User: The target is a eukaryotic acylphosphatase.

Target sequence: METGGGDCVSRGAGQDLVAVVFEVHGRVQGVFFRVHTQEHAQHLGLTGWVQNMPGGTVKGEAEGPSAQVEKMLHWLRHVGSPQSRIDQLDILEKKSIAQRNYSSFEIIRKKRA

Starting minibinder: SLEELKRRVMEVARRAAEVARRAGAPEREVEMYRAYYRHVRDKKLPRDIVEIYYKIMMGHLRRLRRRLAAQ

Computed backbone of the complex, before any changes:
């Protein structure tokens, strides 16, 4: 296969891009939740970020085709990492976007010091 | 088939737990792979999630094998 990548953005599909800011409540810290979130998002072709919050929740943003974002939200709400317990998923913002704001899906690890 | 894919993910998770233990990974991490096994076995999961789990677990297994071999 001469192009080699195959990870090209679908340019002819005219896919609806959406961005969702979410917050997950439950037993979601200390259970590999951010790592699993990043890996799922990457395999779904989503960009954005995820971060542990001081109050014990996990917050993040996912950007991509609406169908793939909905798959991500389903996983966050109903499945989670194997050792997590999902008590609630809040959708803090959901909107159509013309272009992505992030180039990858990253775990935010900065300490406040 | 979905059932066959689930069996493959479970096999990889089981192997990942074994390799993690031999590589000296913390017990929490070993238990995470065992939890993955039970999760796939016991939950009704859509095929697309199981496909993603397979890719994730294969990546973990590959990294664990490299770590063990580097010891």
């Amino acid at each position: 296969m001469e192009t080699g990548g195959g990870d090209c953005v679908s340019r002819g599909a005219g896919q609806d891009l959406v961005a969702v800011v979410f917050e997950v409540h439950g037993r979601v810290q200390g259970v590999f939740f951010r790592v699993h979130t990043q890996e799922h998002a990457q395999h779904l072709g989503l960009t954005g970020w995820v971060q542990n919050m001081p109050g014990g929740t996990v917050k993040g943003e996912a950007e991509g085709p609406s169908a793939q974002v909905e798959k991500m939200l389903h996983w966050l709400r109903h499945v989670g990492s194997p050792q997590s317990r999902i008590d609630q998923l809040d959708i803090l913002e959901k909107k159509s976007i013309a272009q992505r704001n992030y180039s990858s899906f990253e775990i935010i690890r900065k300490k406040r010091a | 088939s979905l059932e066959e894919l689930k069996r493959r993910v479970m096999e990889v998770a089981r192997r990942a737990a074994e390799v993690a233990r031999r590589a000296g990974a913390p017990e929490r991490e070993v238990e995470m792979y065992r939890a993955y096994y039970r999760h796939v076995r016991d939950k009704k999961l859509p095929r697309d999630i199981v496909e993603i789990y397979y890719k994730i677990m294969m990546g973990h297994l590959r990294r664990l094998r490299r770590r063990l071999a580097a010891q």

Expert: Every structure and effect on binding here is a prediction, presumably a reasonable guess, and not a measurement.

User: What does D48A do to the binder?

Expert: Asp48, on helix 3, forms a salt bridge with the target's Lys71. The variant scores below the starting design, which remains the reference, the design each substitution is made on and compared with. The prediction cannot place the variant reliably. Alanine cannot pair with lysine, though losing a negative charge may matter apart from that particular bridge.

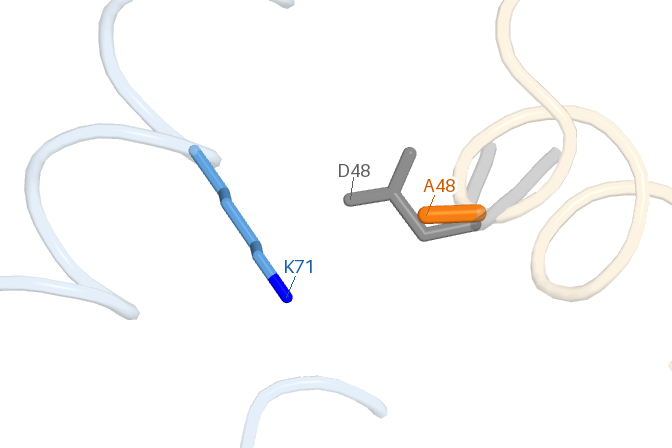
D48A laid onto the reference pose, with the old side chain in gray, the new one in orange and the target's Lys71 in blue. The close-ups each come from a single predicted structure, whose polar contacts are dashed; the text goes by what most predictions agree on, which may be fewer bonds.

User: What about A35T, H39L, Y53I and I56Y together?

Expert: On binder helix 2, Ala35 rests against target Gln83 and His39 against target Pro82. On helix 3, Tyr53 lies against target His40 and hydrogen-bonds to target Trp75, while Ile56 contacts the target's Glu39 and His43. This variant comes out far behind in the prediction, with no dependable binding position. Isoleucine cannot make the tyrosine's hydrogen bond, but any of the four substitutions could be responsible.

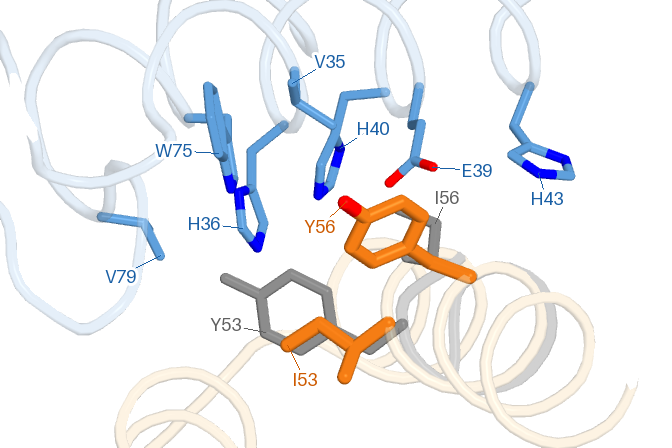
I56Y and Y53I laid onto the reference pose, near target residues including Glu39, His40, His43 and Trp75.

User: And R28I, L45I, I52Y and Y53L?

Expert: Arg28, on binder helix 2, grazes the target's Gly30 and Phe32, and loop residue Leu45 leans on target Val79. On helix 3, Ile52 sits against the target's His40, His43 and Leu44, and Tyr53 meets its His40 and Trp75. The variant scores far below the reference, and its placement is uncertain. Tyrosine may be too bulky at position 52, although that effect cannot be separated from the others.

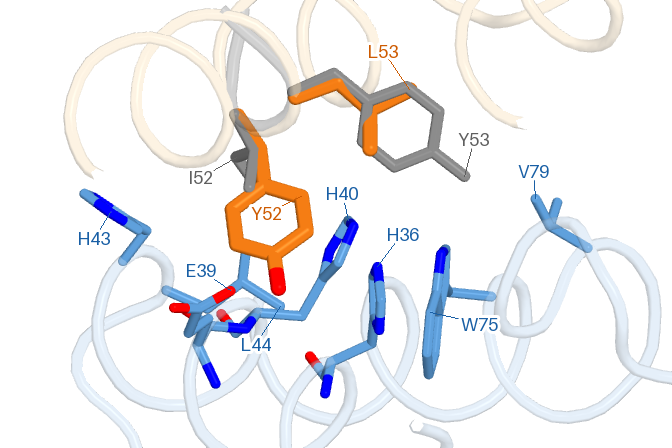
I52Y and Y53L overlaid on the reference pose, with target residues including His40, His43, Leu44 and Trp75.

User: How does a variant with A35R, D48L, Y53Q and I56V fare?

Expert: In that order, the original residues contact the target at Gln83, at Lys71, at His40 and Trp75, and at Glu39 and His43. The variant comes out behind in the prediction. No trustworthy arrangement emerges, so it is only a guess that losing the ring at 53 or shortening the side chain at 56 thins the packing.

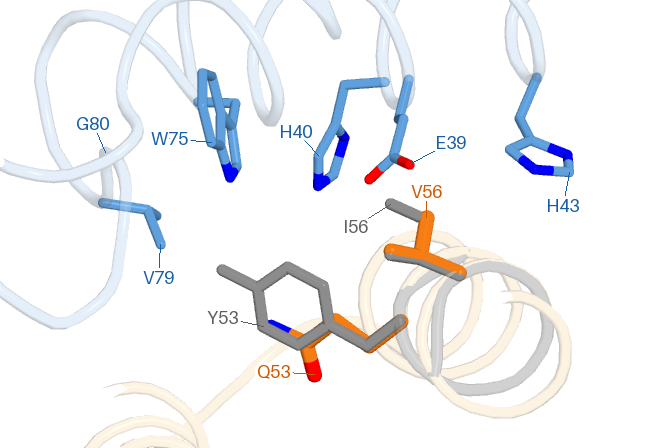
I56V and Y53Q laid onto the reference pose, with target residues including Glu39, His40, His43 and Trp75.

User: What happens with Y36F, H39R, D48A and I56Y?

Expert: Tyr36, on binder helix 2, lies against the target's His36 and Pro82. Binder His39 shares that proline, Asp48 pairs with target Lys71, and Ile56 meets the target's Glu39 and His43. The prediction puts this variant far behind and leaves its contacts unresolved. D48A is already unfavorable alone, and the other substitutions probably add to the cost.

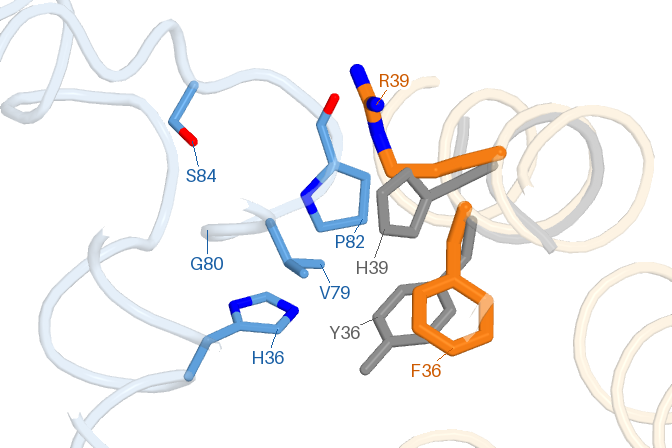
H39R and Y36F overlaid on the reference pose, near target residues including His36, Val79 and Pro82.

User: What does Y36E do alone?

Expert: It replaces the ring that spans the target's His36 and Pro82. The modelled interface deteriorates. Glu36 still reaches the proline but loses the histidine, which suggests that this spot needs a broad side chain able to cover both.

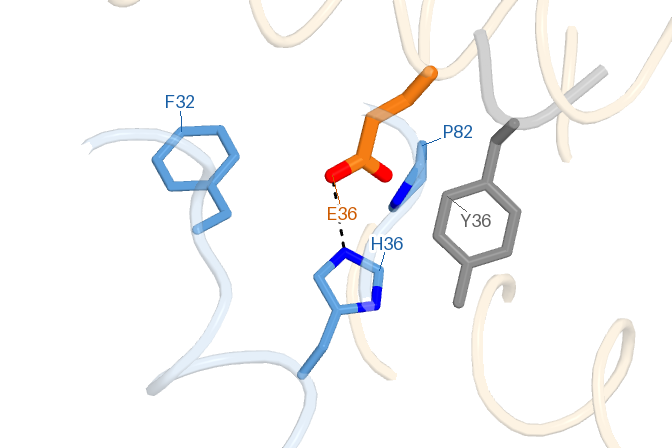
Y36E beside the target's Phe32, His36 and Pro82.

User: How about H39Y, K43N, Y53A and H60R?

Expert: Binder His39 contacts target Pro82, loop residue Lys43 brushes target His78, and Tyr53 engages the target's His40 and Trp75. His60, on binder helix 3, hydrogen-bonds to target Glu39. The variant scores far below the reference and has no well-defined position on the target. Alanine removes both the ring and the hydroxyl at 53, a plausible cost, but it comes mixed with three other changes.

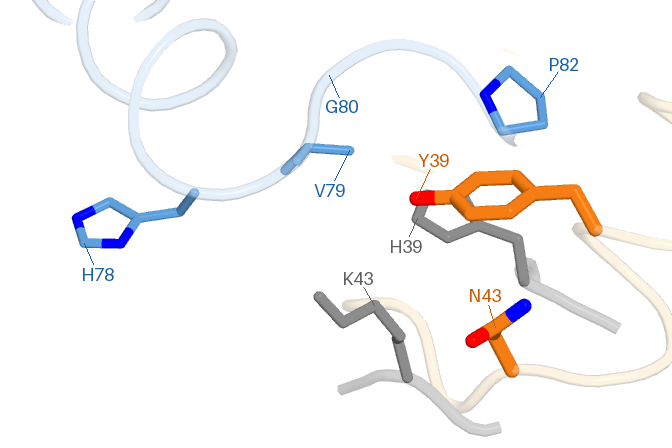
H39Y and K43N with the target's His78, Val79, Gly80 and Pro82.

User: And H39T by itself?

Expert: The binder's His39 rests on Pro82 in a target loop. With threonine there, the design comes out behind in the prediction, and its docking is uncertain. A short, branched side chain may cover proline less well than a flat ring does, and threonine is also less suited to a helix.

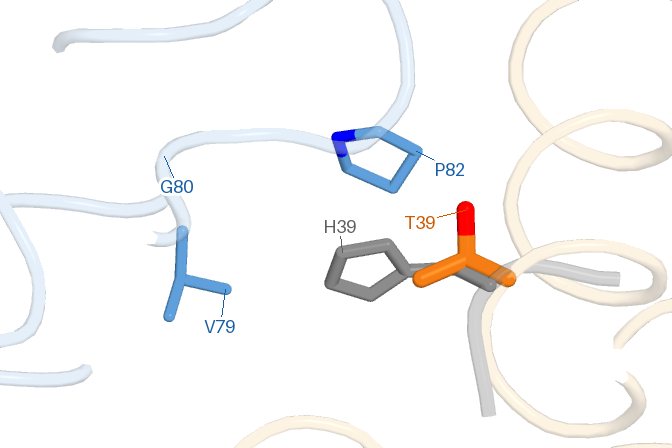
H39T near the target's Val79, Gly80 and Pro82.

User: What comes of K43R with K55L?

Expert: Binder Lys43 only skims target His78, while Lys55, on helix 3, lies against target His43. This variant scores far above the starting design and becomes the reference, so both substitutions carry forward. Arg43 lightly touches the target's His78 and Val79, and Leu55 keeps the contact with target His43. Leucine may offer that ring a better nonpolar surface, and arginine may help through its reach, but neither is tested alone. Elsewhere, binder Ile49 loses target His40, and Asp48 loses its bridge to target Lys71, so that bridge appears dispensable here.

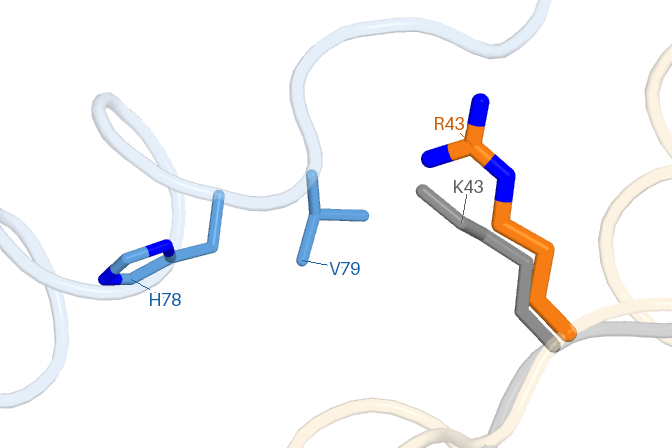
K43R beside the target's His78 and Val79.

User: What about E31N and L55F?

Expert: Glu31, on binder helix 2, makes glancing contact with target Gln83, and Leu55 sits on target His43. The modelled interface deteriorates sharply. Asn31 and Phe55 keep those same partners, but Arg63, on binder helix 3, loses its salt bridge to target Glu39. The larger ring might shift that helix, though E31N could also contribute.

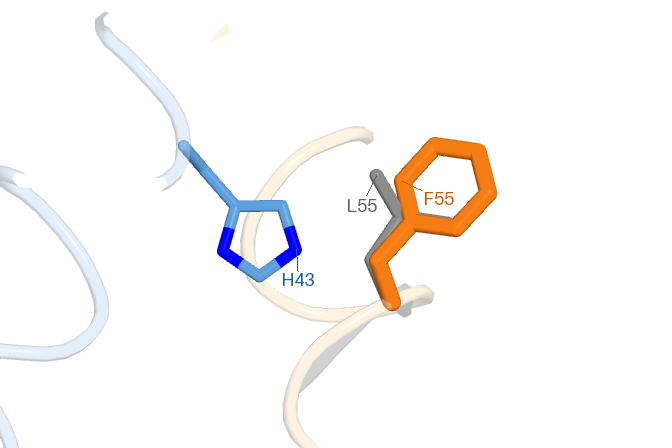
L55F beside the target's His43.

User: How do M32F and A35Y fare?

Expert: Both are on binder helix 2, where Met32 nestles against the target's Phe32 and His36, and Ala35 against its Gln83. The pair comes out far behind in the prediction, without a reliable placement. Two rigid rings may not fit where a flexible methionine and a small alanine do.

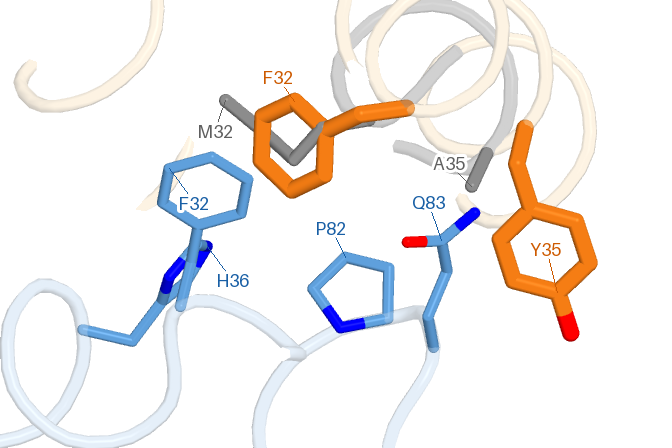
M32F and A35Y with the target's Phe32, His36, Pro82 and Gln83.

User: What does K6R do?

Expert: Lys6 is on binder helix 1 and has no consistent contact with the target. The variant scores far below the reference. Arg6 has no such contact either and keeps the positive charge, so the contacts do not explain this result.

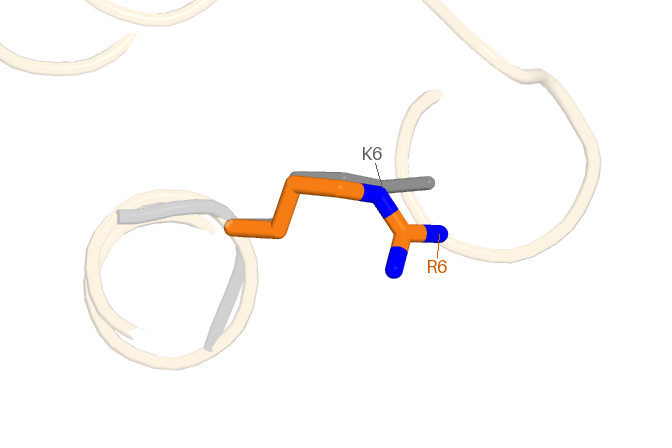
K6R, with the reference binder laid onto the variant's pose and no target residue close enough to draw.

User: And L55W?

Expert: Binder Leu55 rests against target His43. With tryptophan in its place, the modelled interface deteriorates. Trp55 still meets the histidine, but the bridge from binder Arg63 to target Glu39 disappears, as it does in the phenylalanine variant. This single substitution is more direct evidence that a large ring suits the position less well than leucine.

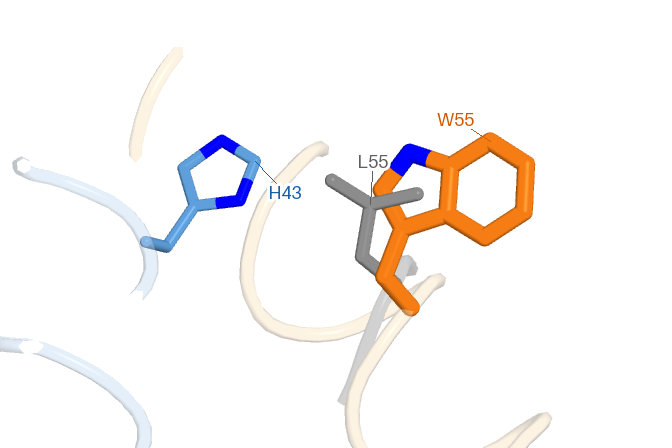
L55W beside the target's His43.

User: What happens with K6R, V12A, P26S and Y36W?

Expert: The binder's Lys6 and Val12, on helix 1, and Pro26, in a loop, make no lasting contact with the target, while Tyr36 covers the target's His36 and Pro82. This variant comes out far ahead in the prediction, and all four substitutions pass into the new reference. Trp36 keeps both partners, and binder Ile49 regains target His40. The other three positions still do not engage the target.

The broader ring is a likely contributor, which fits the poorer result with glutamate there, but indirect effects of the others cannot be excluded. K6R is carried along despite its result alone, so being kept does not show that a substitution helps.

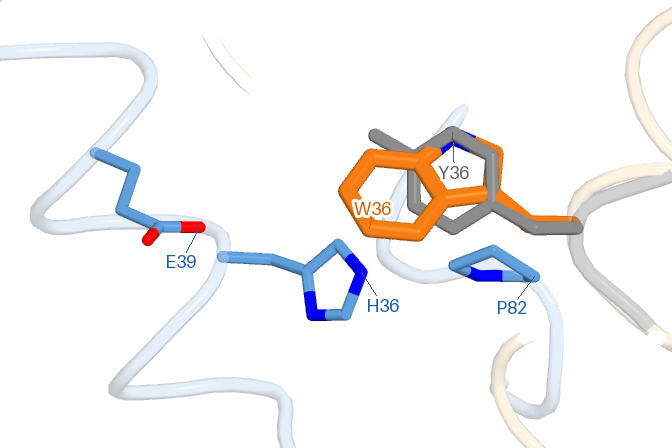
Y36W with the target's His36, Glu39 and Pro82.

User: What about E29D with L55F?

Expert: Glu29, on binder helix 2, just reaches target Phe32, and Leu55 contacts target His43. The variant scores far below the reference. The shorter Asp29 has no stable target contact, Phe55 stays on the histidine, and binder Ile49 trades target His40 for target Val79. A ring at 55 may again disturb how helix 3 sits, although E29D could share the blame.

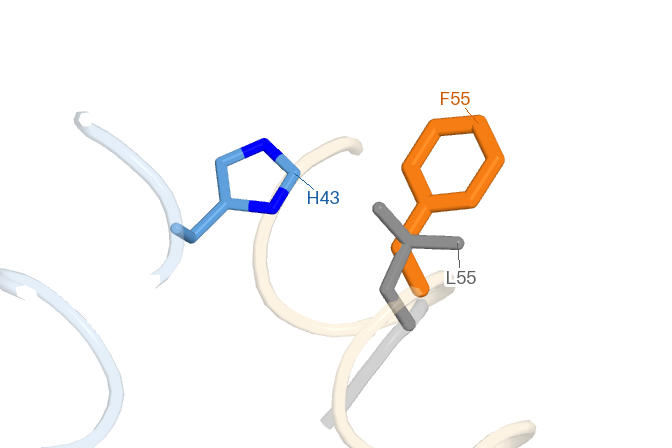
L55F next to the target's His43.

User: How does L45Y fare?

Expert: Leu45, in the binder loop before helix 3, makes a nonpolar contact with target Val79. The prediction puts the variant far behind and gives it no settled position. Tyrosine is longer and ends in a polar hydroxyl, so it may fit poorly against the valine.

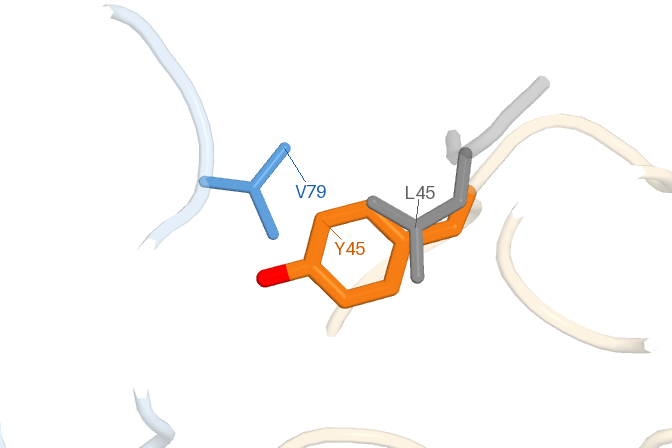
L45Y near the target's Val79.

User: And P46T?

Expert: Pro46, in the same binder loop, grazes target His74. The modelled interface improves, and this variant becomes the reference. Thr46 touches that histidine just as lightly, so its contact offers no explanation. Releasing proline's backbone constraint may let the loop settle differently.

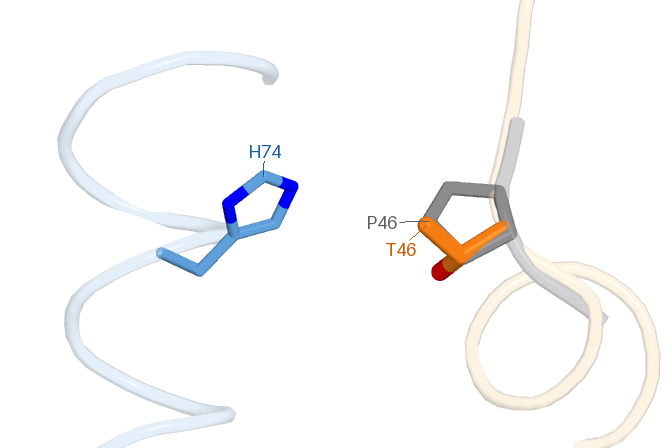
P46T beside the target's His74.

User: Which design is best overall?

Expert: It is the one carrying K6R, V12A, P26S, Y36W, K43R, P46T and K55L. It scores far above the starting design, and its interface is predicted with confidence.

Final sequence: SLEELRRRVMEAARRAAEVARRAGASEREVEMYRAWYRHVRDRKLTRDIVEIYYLIMMGHLRRLRRRLAAQ

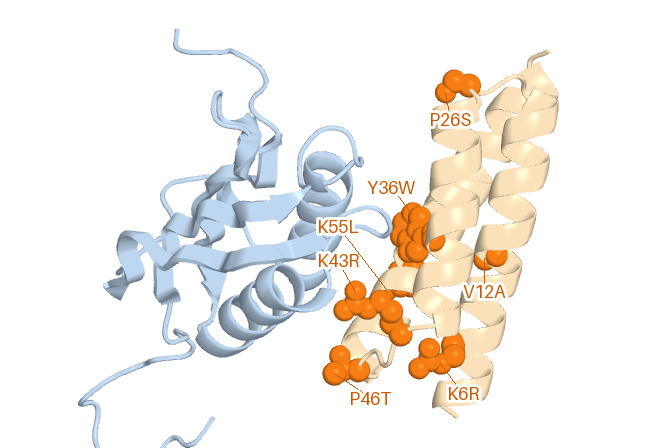
The whole final complex, with the target in pale blue, the binder in pale orange and the side chains that differ from the start as orange spheres.

User: What does this target want from a binder?

Expert: On binder helix 2, the predictions favor a broad aromatic residue at 36, with tryptophan covering the target's His36 and Pro82 in the best design. Around it, flexible Met32 meets the target's Phe32 and His36, small Ala35 meets its Gln83, and the His39 ring meets its Pro82. Binder Arg28 lies against target Phe32 and hydrogen-bonds to the backbone of target Gly30.

In the following loop, they favor Arg43, which in the final model hydrogen-bonds to the backbone of target His78, along with Leu45 against target Val79 and threonine over proline at 46.

On helix 3, they favor aliphatic side chains: Ile49, Ile52, Leu55 and Ile56 together cover the target's Glu39, His40, His43, Leu44 and Trp75. Two polar rings add hydrogen bonds, Tyr53 to target Trp75 and His60 to target Glu39. Neither starting salt bridge features in the final interface.

The predictions disfavor glutamate at binder position 36, threonine at 39, tyrosine at 45, alanine at 48 and large rings at 55. Variants that replace Tyr53 or put rings at 32, 35, 52 or 56 also fall behind, but those warnings are less certain because each comes from combined substitutions.